Scientist: How does a small protein grip a site where greasy side chains sit among polar groups that must give up water to meet a partner? The target is a relaxase/mobilization nuclease domain-containing protein from Staphylococcus epidermidis.

Its sequence is: MPTLQVSRTYNIQKSIDYVTSEKAHYNHEQTEGKRVQWASGVNVPITNKTAFMSKMHIREVQKEYGKDKGYVQGYSIIQGFGADEIDPKGGVDSRNKAHDLGLQFAQQVYGENNQAIVVTQCDGKSGLWHNHIISNAVGLDGKSQ

The starting minibinder, of 66 residues, is: RRPPRVAAVPVRLDDGSSLVFVAVRLDPREPFFFVGYQFPDGSSRSIDPAELRRARREARRRFRRL

Here is the predicted structure of the unmutated complex.
Amino acid sequence: MPTLQVSRTYNIQKSIDYVTSEKAHYNHEQTEGKRVQWASGVNVPITNKTAFMSKMHIREVQKEYGKDKGYVQGYSIIQGFGADEIDPKGGVDSRNKAHDLGLQFAQQVYGENNQAIVVTQCDGKSGLWHNHIISNAVGLDGKSQ
Amino acid sequence: RRPPRVAAVPVRLDDGSSLVFVAVRLDPREPFFFVGYQFPDGSSRSIDPAELRRARREARRRFRRL
Repeated sequence: MPTLQVSRTYNIQKSIDYVTSEKAHYNHEQTEGKRVQWASGVNVPITNKTAFMSKMHIREVQKEYGKDKGYVQGYSIIQGFGADEIDPKGGVDSRNKAHDLGLQFAQQVYGENNQAIVVTQCDGKSGLWHNHIISNAVGLDGKSQ
Repeated sequence: RRPPRVAAVPVRLDDGSSLVFVAVRLDPREPFFFVGYQFPDGSSRSIDPAELRRARREARRRFRRL
């Protein structure tokens, strides 16, 4: 069963920048040096090359409801897959599986009322697949999570 | 600062499959915060809303007892 680690983020812009940086930490041969293997948005646009639009839309919602300076700006979920769940050396098929599972989870949790991004990576020392799922604490209707 | 405590509660669905609800307590003085659910294979596919509501209610009762 996939692992889930959850934390608060007090600077969601910086959190998004960290998970969407272009340079892989480790596992350079399999990642071809790229940290982001695939990216999708829930209620926001994002591409594999830039998070600029997702960051802009997230900030716009926070400002619209006067919550751009709140204590908690968002939540970060790390969804990790063991080697027996998703083959760390399975290439595009493994990436697609990891990403599809991450997007399903984010849609289930956030699709009704929140913005989130799903970023699939395997650039850790272990080479294991994982998703970063970062969500706006401020919902599309202005209610905090 | 203490690390978050993660809890998982399996609930049986009408078709016999096991749906695992996940919650986190970010501060020991707060109730568990619901994170979501997933099947053992990691999917979070759509479930009949009435069945999901019943399953979530059961999971919430069990989280409160933790």

Colleague: It needs to match both shape and hydrogen bonding. However plausible they sound, the structures and binding effects here are computed, not measured.

Scientist: What comes of giving the binder glutamine in place of Arg1, leucine in place of Val6 and leucine in place of Gln38?

Colleague: The starting design has no reliable placement on the target, so the original contacts are unknown. Computed binding goes down. This variant is also unplaced, leaving the drop unexplained.

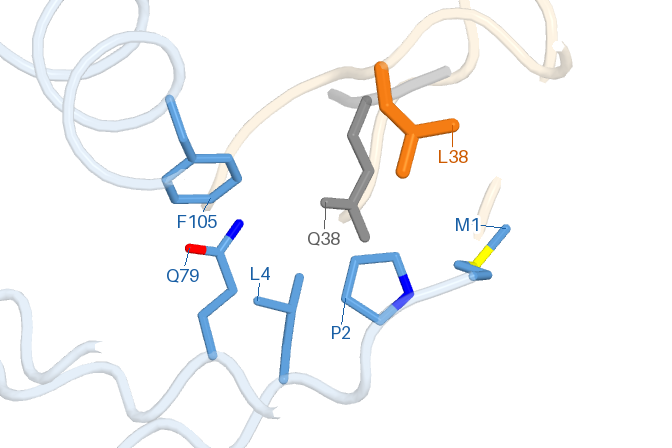
Leucine in place of binder Gln38, with the old side chain gray, the new one orange, and target Met1, Pro2, Leu4, Gln79 and Phe105 blue. Dashes in these pictures mark polar contacts in a single prediction; the description keeps to bonds found in a majority of the models.

Scientist: From the start again, what about phenylalanine in place of Leu26?

Colleague: That loop leucine has no assignable contacts either. Computed binding goes up sharply, making this the running best. The binder now settles with Phe26 against target Val6, Ser7, Arg8 and Tyr75. A broad ring probably covers this patch better than leucine can.

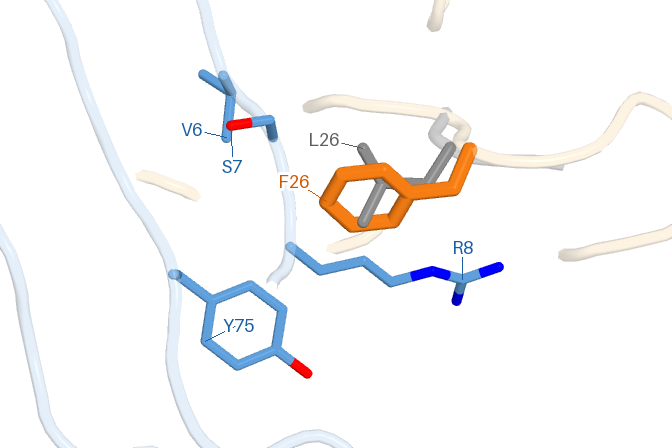
Phenylalanine in place of binder Leu26, with target Val6, Ser7, Arg8 and Tyr75.

Scientist: Suppose we add arginine in place of Pro3, leucine in place of Val35 and phenylalanine in place of Tyr37?

Colleague: Binder Pro3 has no lasting contact. On the third strand, Val35 touches target Val6 and Ile77, while Tyr37 lies against target Gln108, hydrogen-bonding through backbone and side chain. The variant outperforms in silico, and all three substitutions stay. Leu35 meets target Ile77 and Phe105, Phe37 loses only the side-chain bond, and Arg3 finds no steady partner. Binder Val6 gains target Leu4 and Val6, though Gln38 loses a bond to target Pro2. Better nonpolar packing may be responsible, but no single substitution can take credit.

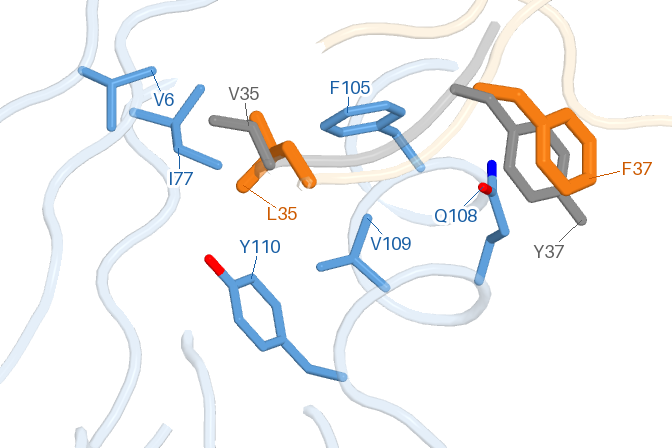
Leucine in place of binder Val35 and phenylalanine in place of Tyr37, with target Val6, Ile77, Phe105 and Gln108.

Scientist: How about alanine in place of Pro4, phenylalanine in place of Gln38 and glutamate in place of Ser46?

Colleague: Pro4 grazes target Val6, third-strand Gln38 rests on target Phe105, and loop residue Ser46 has no steady contact. Computed binding goes down steeply. No dependable pose remains, and this variant alone cannot show why.

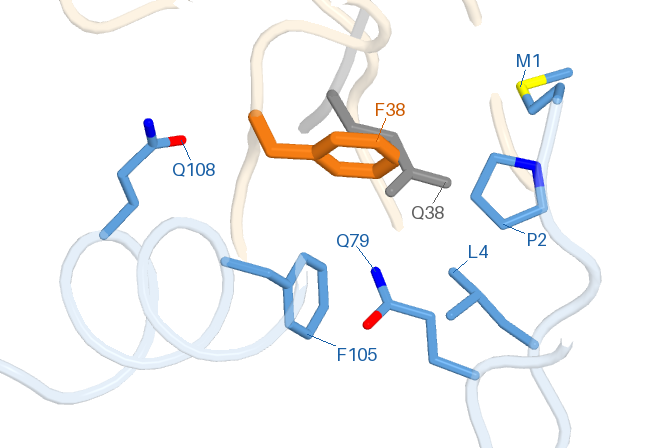
Phenylalanine in place of binder Gln38, with target Pro2, Leu4, Phe105 and Gln108.

Scientist: And phenylalanine in place of Gln38 by itself?

Colleague: Replacing just that neighbour of target Phe105, the variant underperforms badly in silico. The pose again becomes uncertain, so this substitution suffices to do the damage. Perhaps a rigid ring is too bulky here.

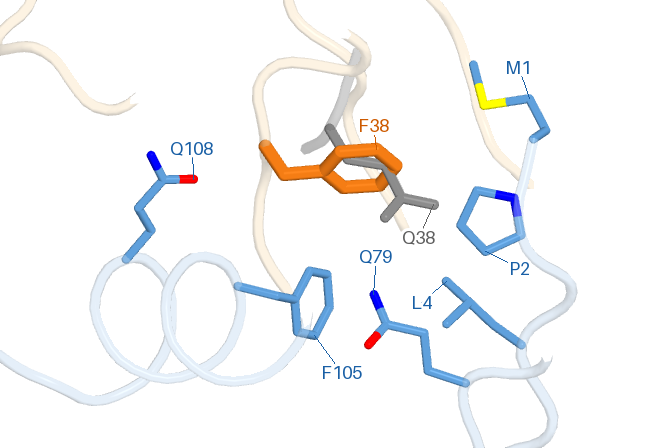
Phenylalanine in place of binder Gln38, with target Met1, Leu4, Gln79 and Phe105.

Scientist: What does lysine in place of Leu35 do?

Colleague: The leucine nestles against target Ile77 and Phe105. Computed binding goes far down, with no trustworthy placement. Burying a charge among those hydrocarbon groups is likely costly.

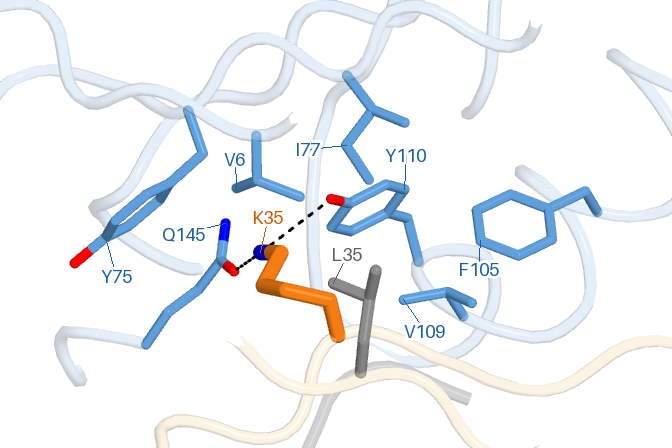
Lysine in place of binder Leu35, with target Ile77, Phe105, Val109 and Tyr110.

Scientist: And valine in place of Pro40?

Colleague: This loop proline only brushes target Met1 and Pro2. In silico, the variant underperforms by a wide margin and has no settled pose. Such light contacts hardly explain that; proline may help shape the turn after the third strand.

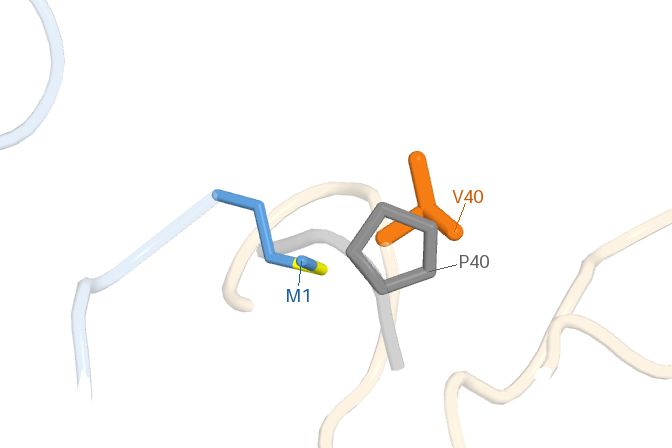
Valine in place of binder Pro40, with target Met1.

Scientist: What about glutamate in place of Phe37, alanine in place of Pro40 and leucine in place of Gly42?

Colleague: Phe37 holds target Gln108 by packing and a backbone bond. Pro40 skims target Met1 and Pro2, and Gly42 skims target Pro2, Gln79 and Leu101. Computed binding goes down heavily. Glu37 still meets Gln108 but bonds through its side chain instead, Ala40 loses touch, and Leu42 lies on target Pro2 and Glu85. Binder Val6 leaves target Leu4, while Ser44 loses packing with target Gln104 and its bond to Gln108. The strand and loop may be distorted, though the causes cannot be separated.

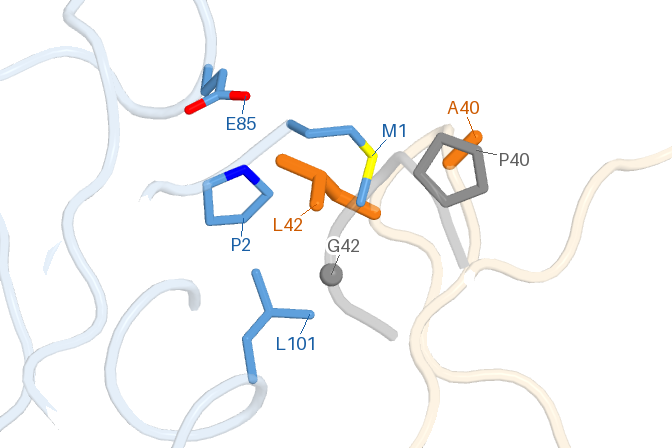
Leucine in place of binder Gly42 and alanine in place of Pro40, with target Met1, Pro2, Glu85 and Leu101.

Scientist: What happens with alanine in place of Pro4 alone?

Colleague: The proline, in the binder's opening loop, lightly touches target Val6. Computed binding goes up, giving a new running best. Ala4 packs against that valine and their backbones hydrogen-bond, as do those of binder Arg2 and target Arg8. Alanine has the backbone NH that proline lacks, which probably lets this segment pair with the target strand. That apparently outweighs some lost packing at binder Val6, Phe26 and Phe33.

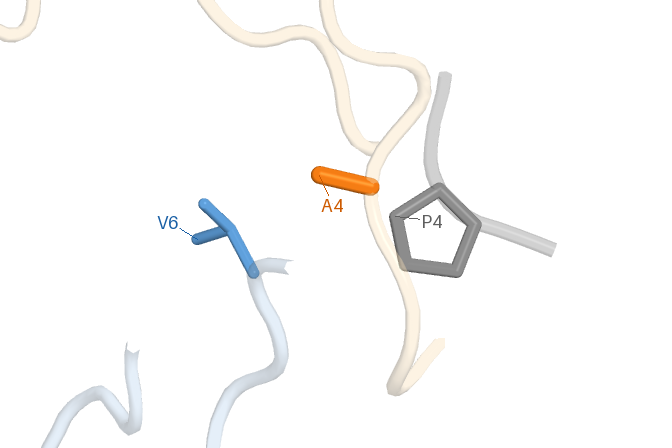
Alanine in place of binder Pro4, with target Val6.

Scientist: Building on that, tyrosine in place of Arg1?

Colleague: Arg1 bonds through its backbone to target Arg8. This variant underperforms in silico. Tyr1 merely grazes that arginine, and binder Ser44 lets go of target Gln104 and Gln108. New contacts at binder Leu35 and Gln38 seem not to compensate.

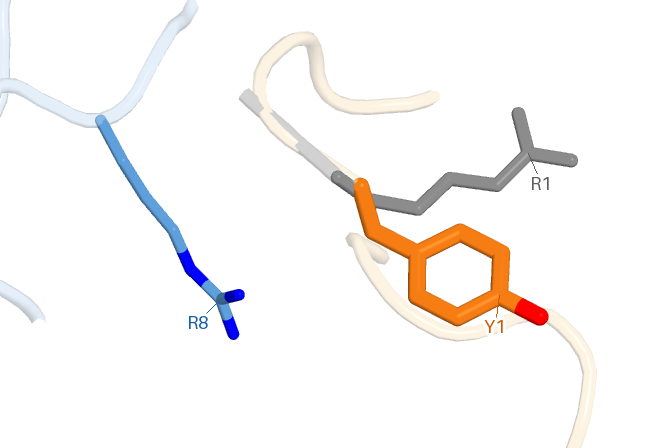
Tyrosine in place of binder Arg1, with target Arg8.

Scientist: How does isoleucine in place of Val24 fare?

Colleague: This second-strand valine sits against target Val6. Computed binding goes down a long way. Isoleucine keeps that contact, while binder Ser44 loses its bond to target Gln108. The extra carbon might nudge the sheet, but the contacts scarcely explain so large a drop.

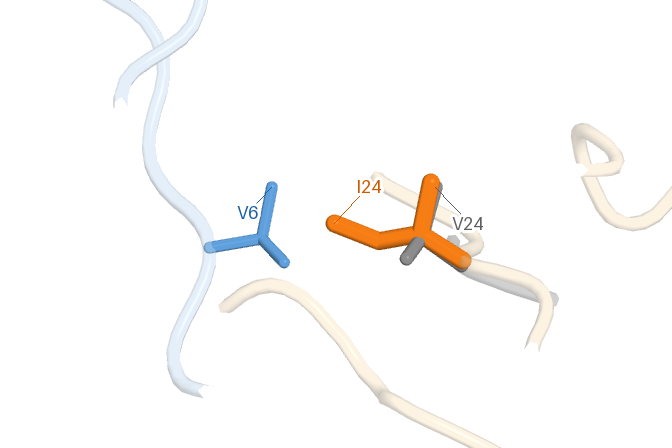
Isoleucine in place of binder Val24, with target Val6.

Scientist: What of isoleucine in place of Leu35, histidine in place of Phe37 and methionine in place of Gln38?

Colleague: Together, the old residues cover target Ile77, Phe105 and Gln108. Computed binding is about level, so the running best stands. Ile35 keeps only Ile77, His37 adds a side-chain bond to Gln108, and Met38 reaches target Pro2, Leu4 and Phe105. Binder Phe26 also regains target Val6. Gains and losses may cancel, and flexible methionine may fit where a ring cannot.

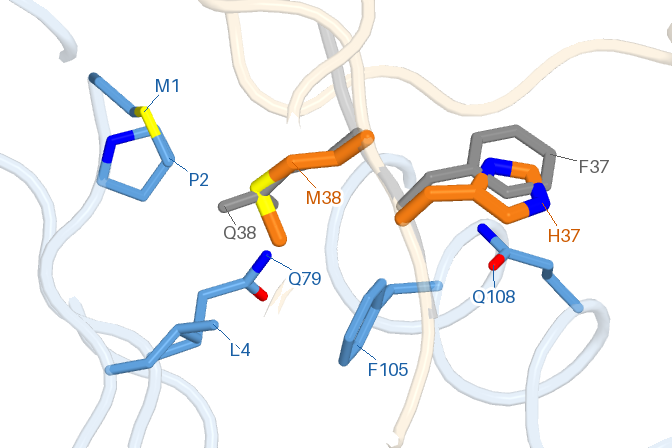
Methionine in place of binder Gln38 and histidine in place of Phe37, with target Pro2, Leu4, Phe105 and Gln108.

Scientist: And isoleucine in place of Arg45?

Colleague: That loop arginine just reaches target Gln104. The variant underperforms severely in silico. Ile45 has no steady partner, the binder shifts, and contacts vanish between binder Ser44 and target Gln104 and between the two chains' Val6 residues. A branched, greasy residue may favor another loop shape.

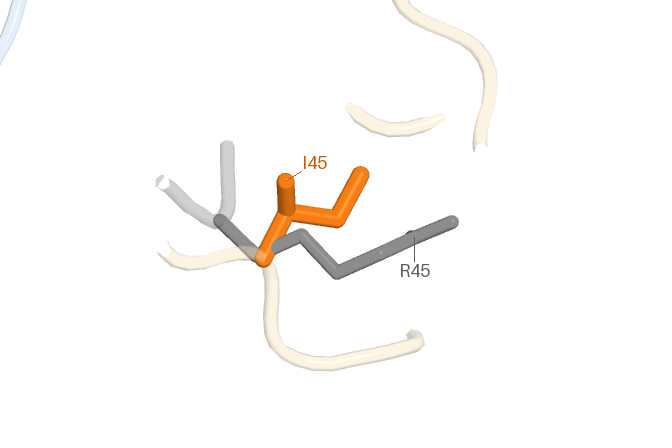
Isoleucine in place of binder Arg45, with no target residue near enough to draw.

Scientist: Suppose we put proline in place of Arg3, leucine in place of Phe26 and glutamate in place of Gln38?

Colleague: Arg3 now brushes target Gln5, Val6 and Ser7; Phe26 covers target Ser7, Arg8 and Tyr75; Gln38 meets target Phe105. Computed binding goes down sharply, and the placement becomes unreliable. Losing the ring that helped earlier is a likely cause, although the other substitutions could contribute.

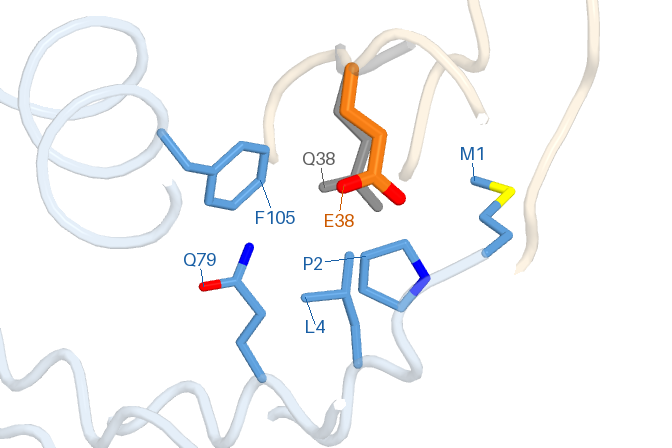
Glutamate in place of binder Gln38, with the variant overlaid on the earlier pose beside target Pro2, Leu4, Gln79 and Phe105.

Scientist: What about serine in place of Arg3, methionine in place of Phe37 and alanine in place of Gln38?

Colleague: Arg3 skims that same target strand, while the other two meet target Gln108 and Phe105. In silico, this combination greatly underperforms, leaving no credible pose. Reduced packing against the target helix is one possible reason.

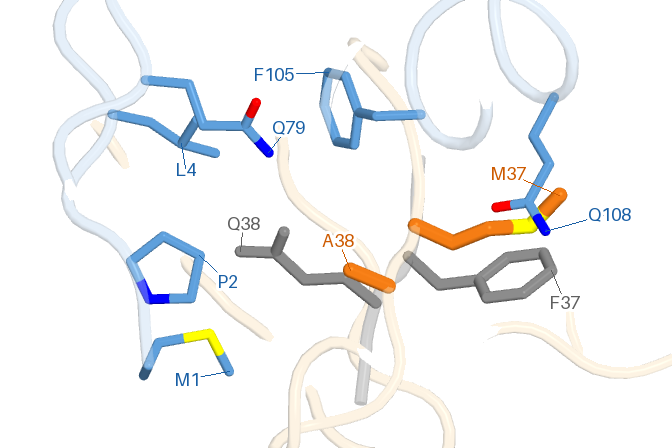
Alanine in place of binder Gln38 and methionine in place of Phe37, with target Leu4, Phe105 and Gln108.

Scientist: And lysine in place of Arg3?

Colleague: The arginine makes glancing contact with target Gln5, Val6 and Ser7. Computed binding is essentially unchanged, and arginine stays. Lysine still brushes the latter two, suggesting that either long, positive side chain serves.

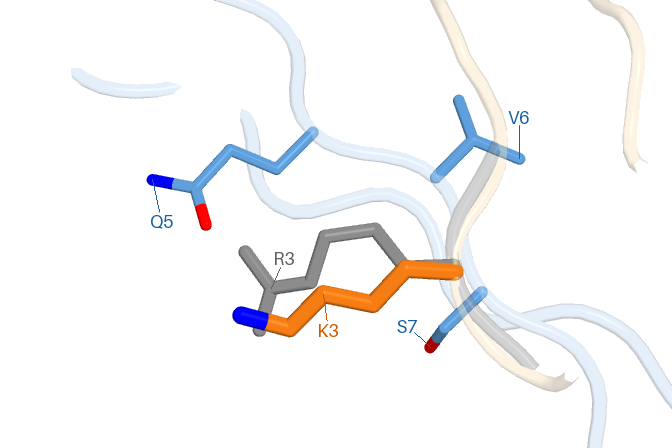
Lysine in place of binder Arg3, with target Gln5, Val6 and Ser7.

Scientist: What follows from isoleucine in place of Ser43?

Colleague: This loop serine lightly contacts target Leu101 and Gln104. Computed binding goes down greatly. Ile43 makes no lasting contact, binder Ser44 loses target Gln104, and Leu35 loses target Ile77, although Gln38 gains target Pro2 and Leu4. The loop may need a small, polar residue here to position Ser44.

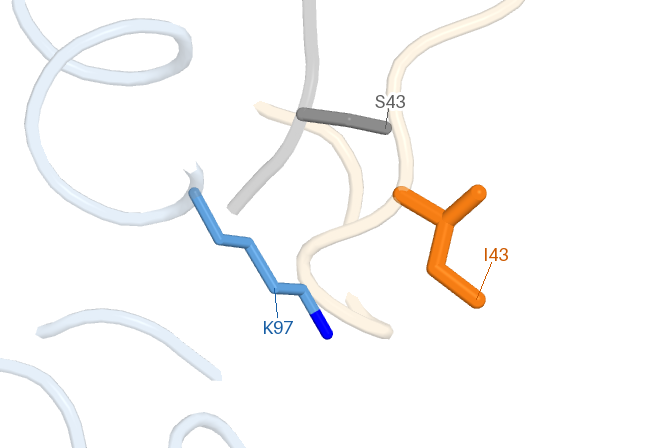
Isoleucine in place of binder Ser43, with the old binder overlaid on the new pose beside target Lys97.

Scientist: Which design is best overall?

Colleague: The one carrying Arg3, Ala4, Phe26, Leu35 and Phe37, which far outperforms the start in silico and has a confidently predicted interface.

Its sequence is: RRRARVAAVPVRLDDGSSLVFVAVRFDPREPFFFLGFQFPDGSSRSIDPAELRRARREARRRFRRL

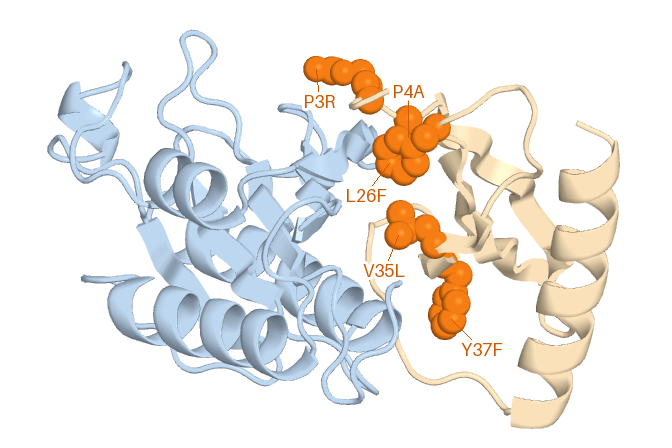
The final complex, with the target pale blue, the binder pale orange and side chains that differ from the start as orange spheres.

Scientist: So what does this target want from a binder?

Colleague: The predictions favor backbone pairing with target Val6 and Arg8, through binder Ala4 and Arg2, and an aromatic ring at binder position 26 beside target Tyr75. Binder valines 6, 20, 22 and 24 supply compact nonpolar packing across target Met1, Leu4 and Val6, while Leu35 bridges target Ile77 and Phe105. Along the target helix, the predictions favor a ring and a backbone bond at binder position 37, a flexible, uncharged side chain at 38, and Ser44 bonding to target Gln104 and Gln108.

In the binder, they argue against proline at 4, tyrosine at 1, extra bulk at 24, lysine at 35 and phenylalanine at 38. They also disfavor branched hydrophobic residues at 40, 43 and 45, where side chains that hardly touch the target may still hold the loop in shape.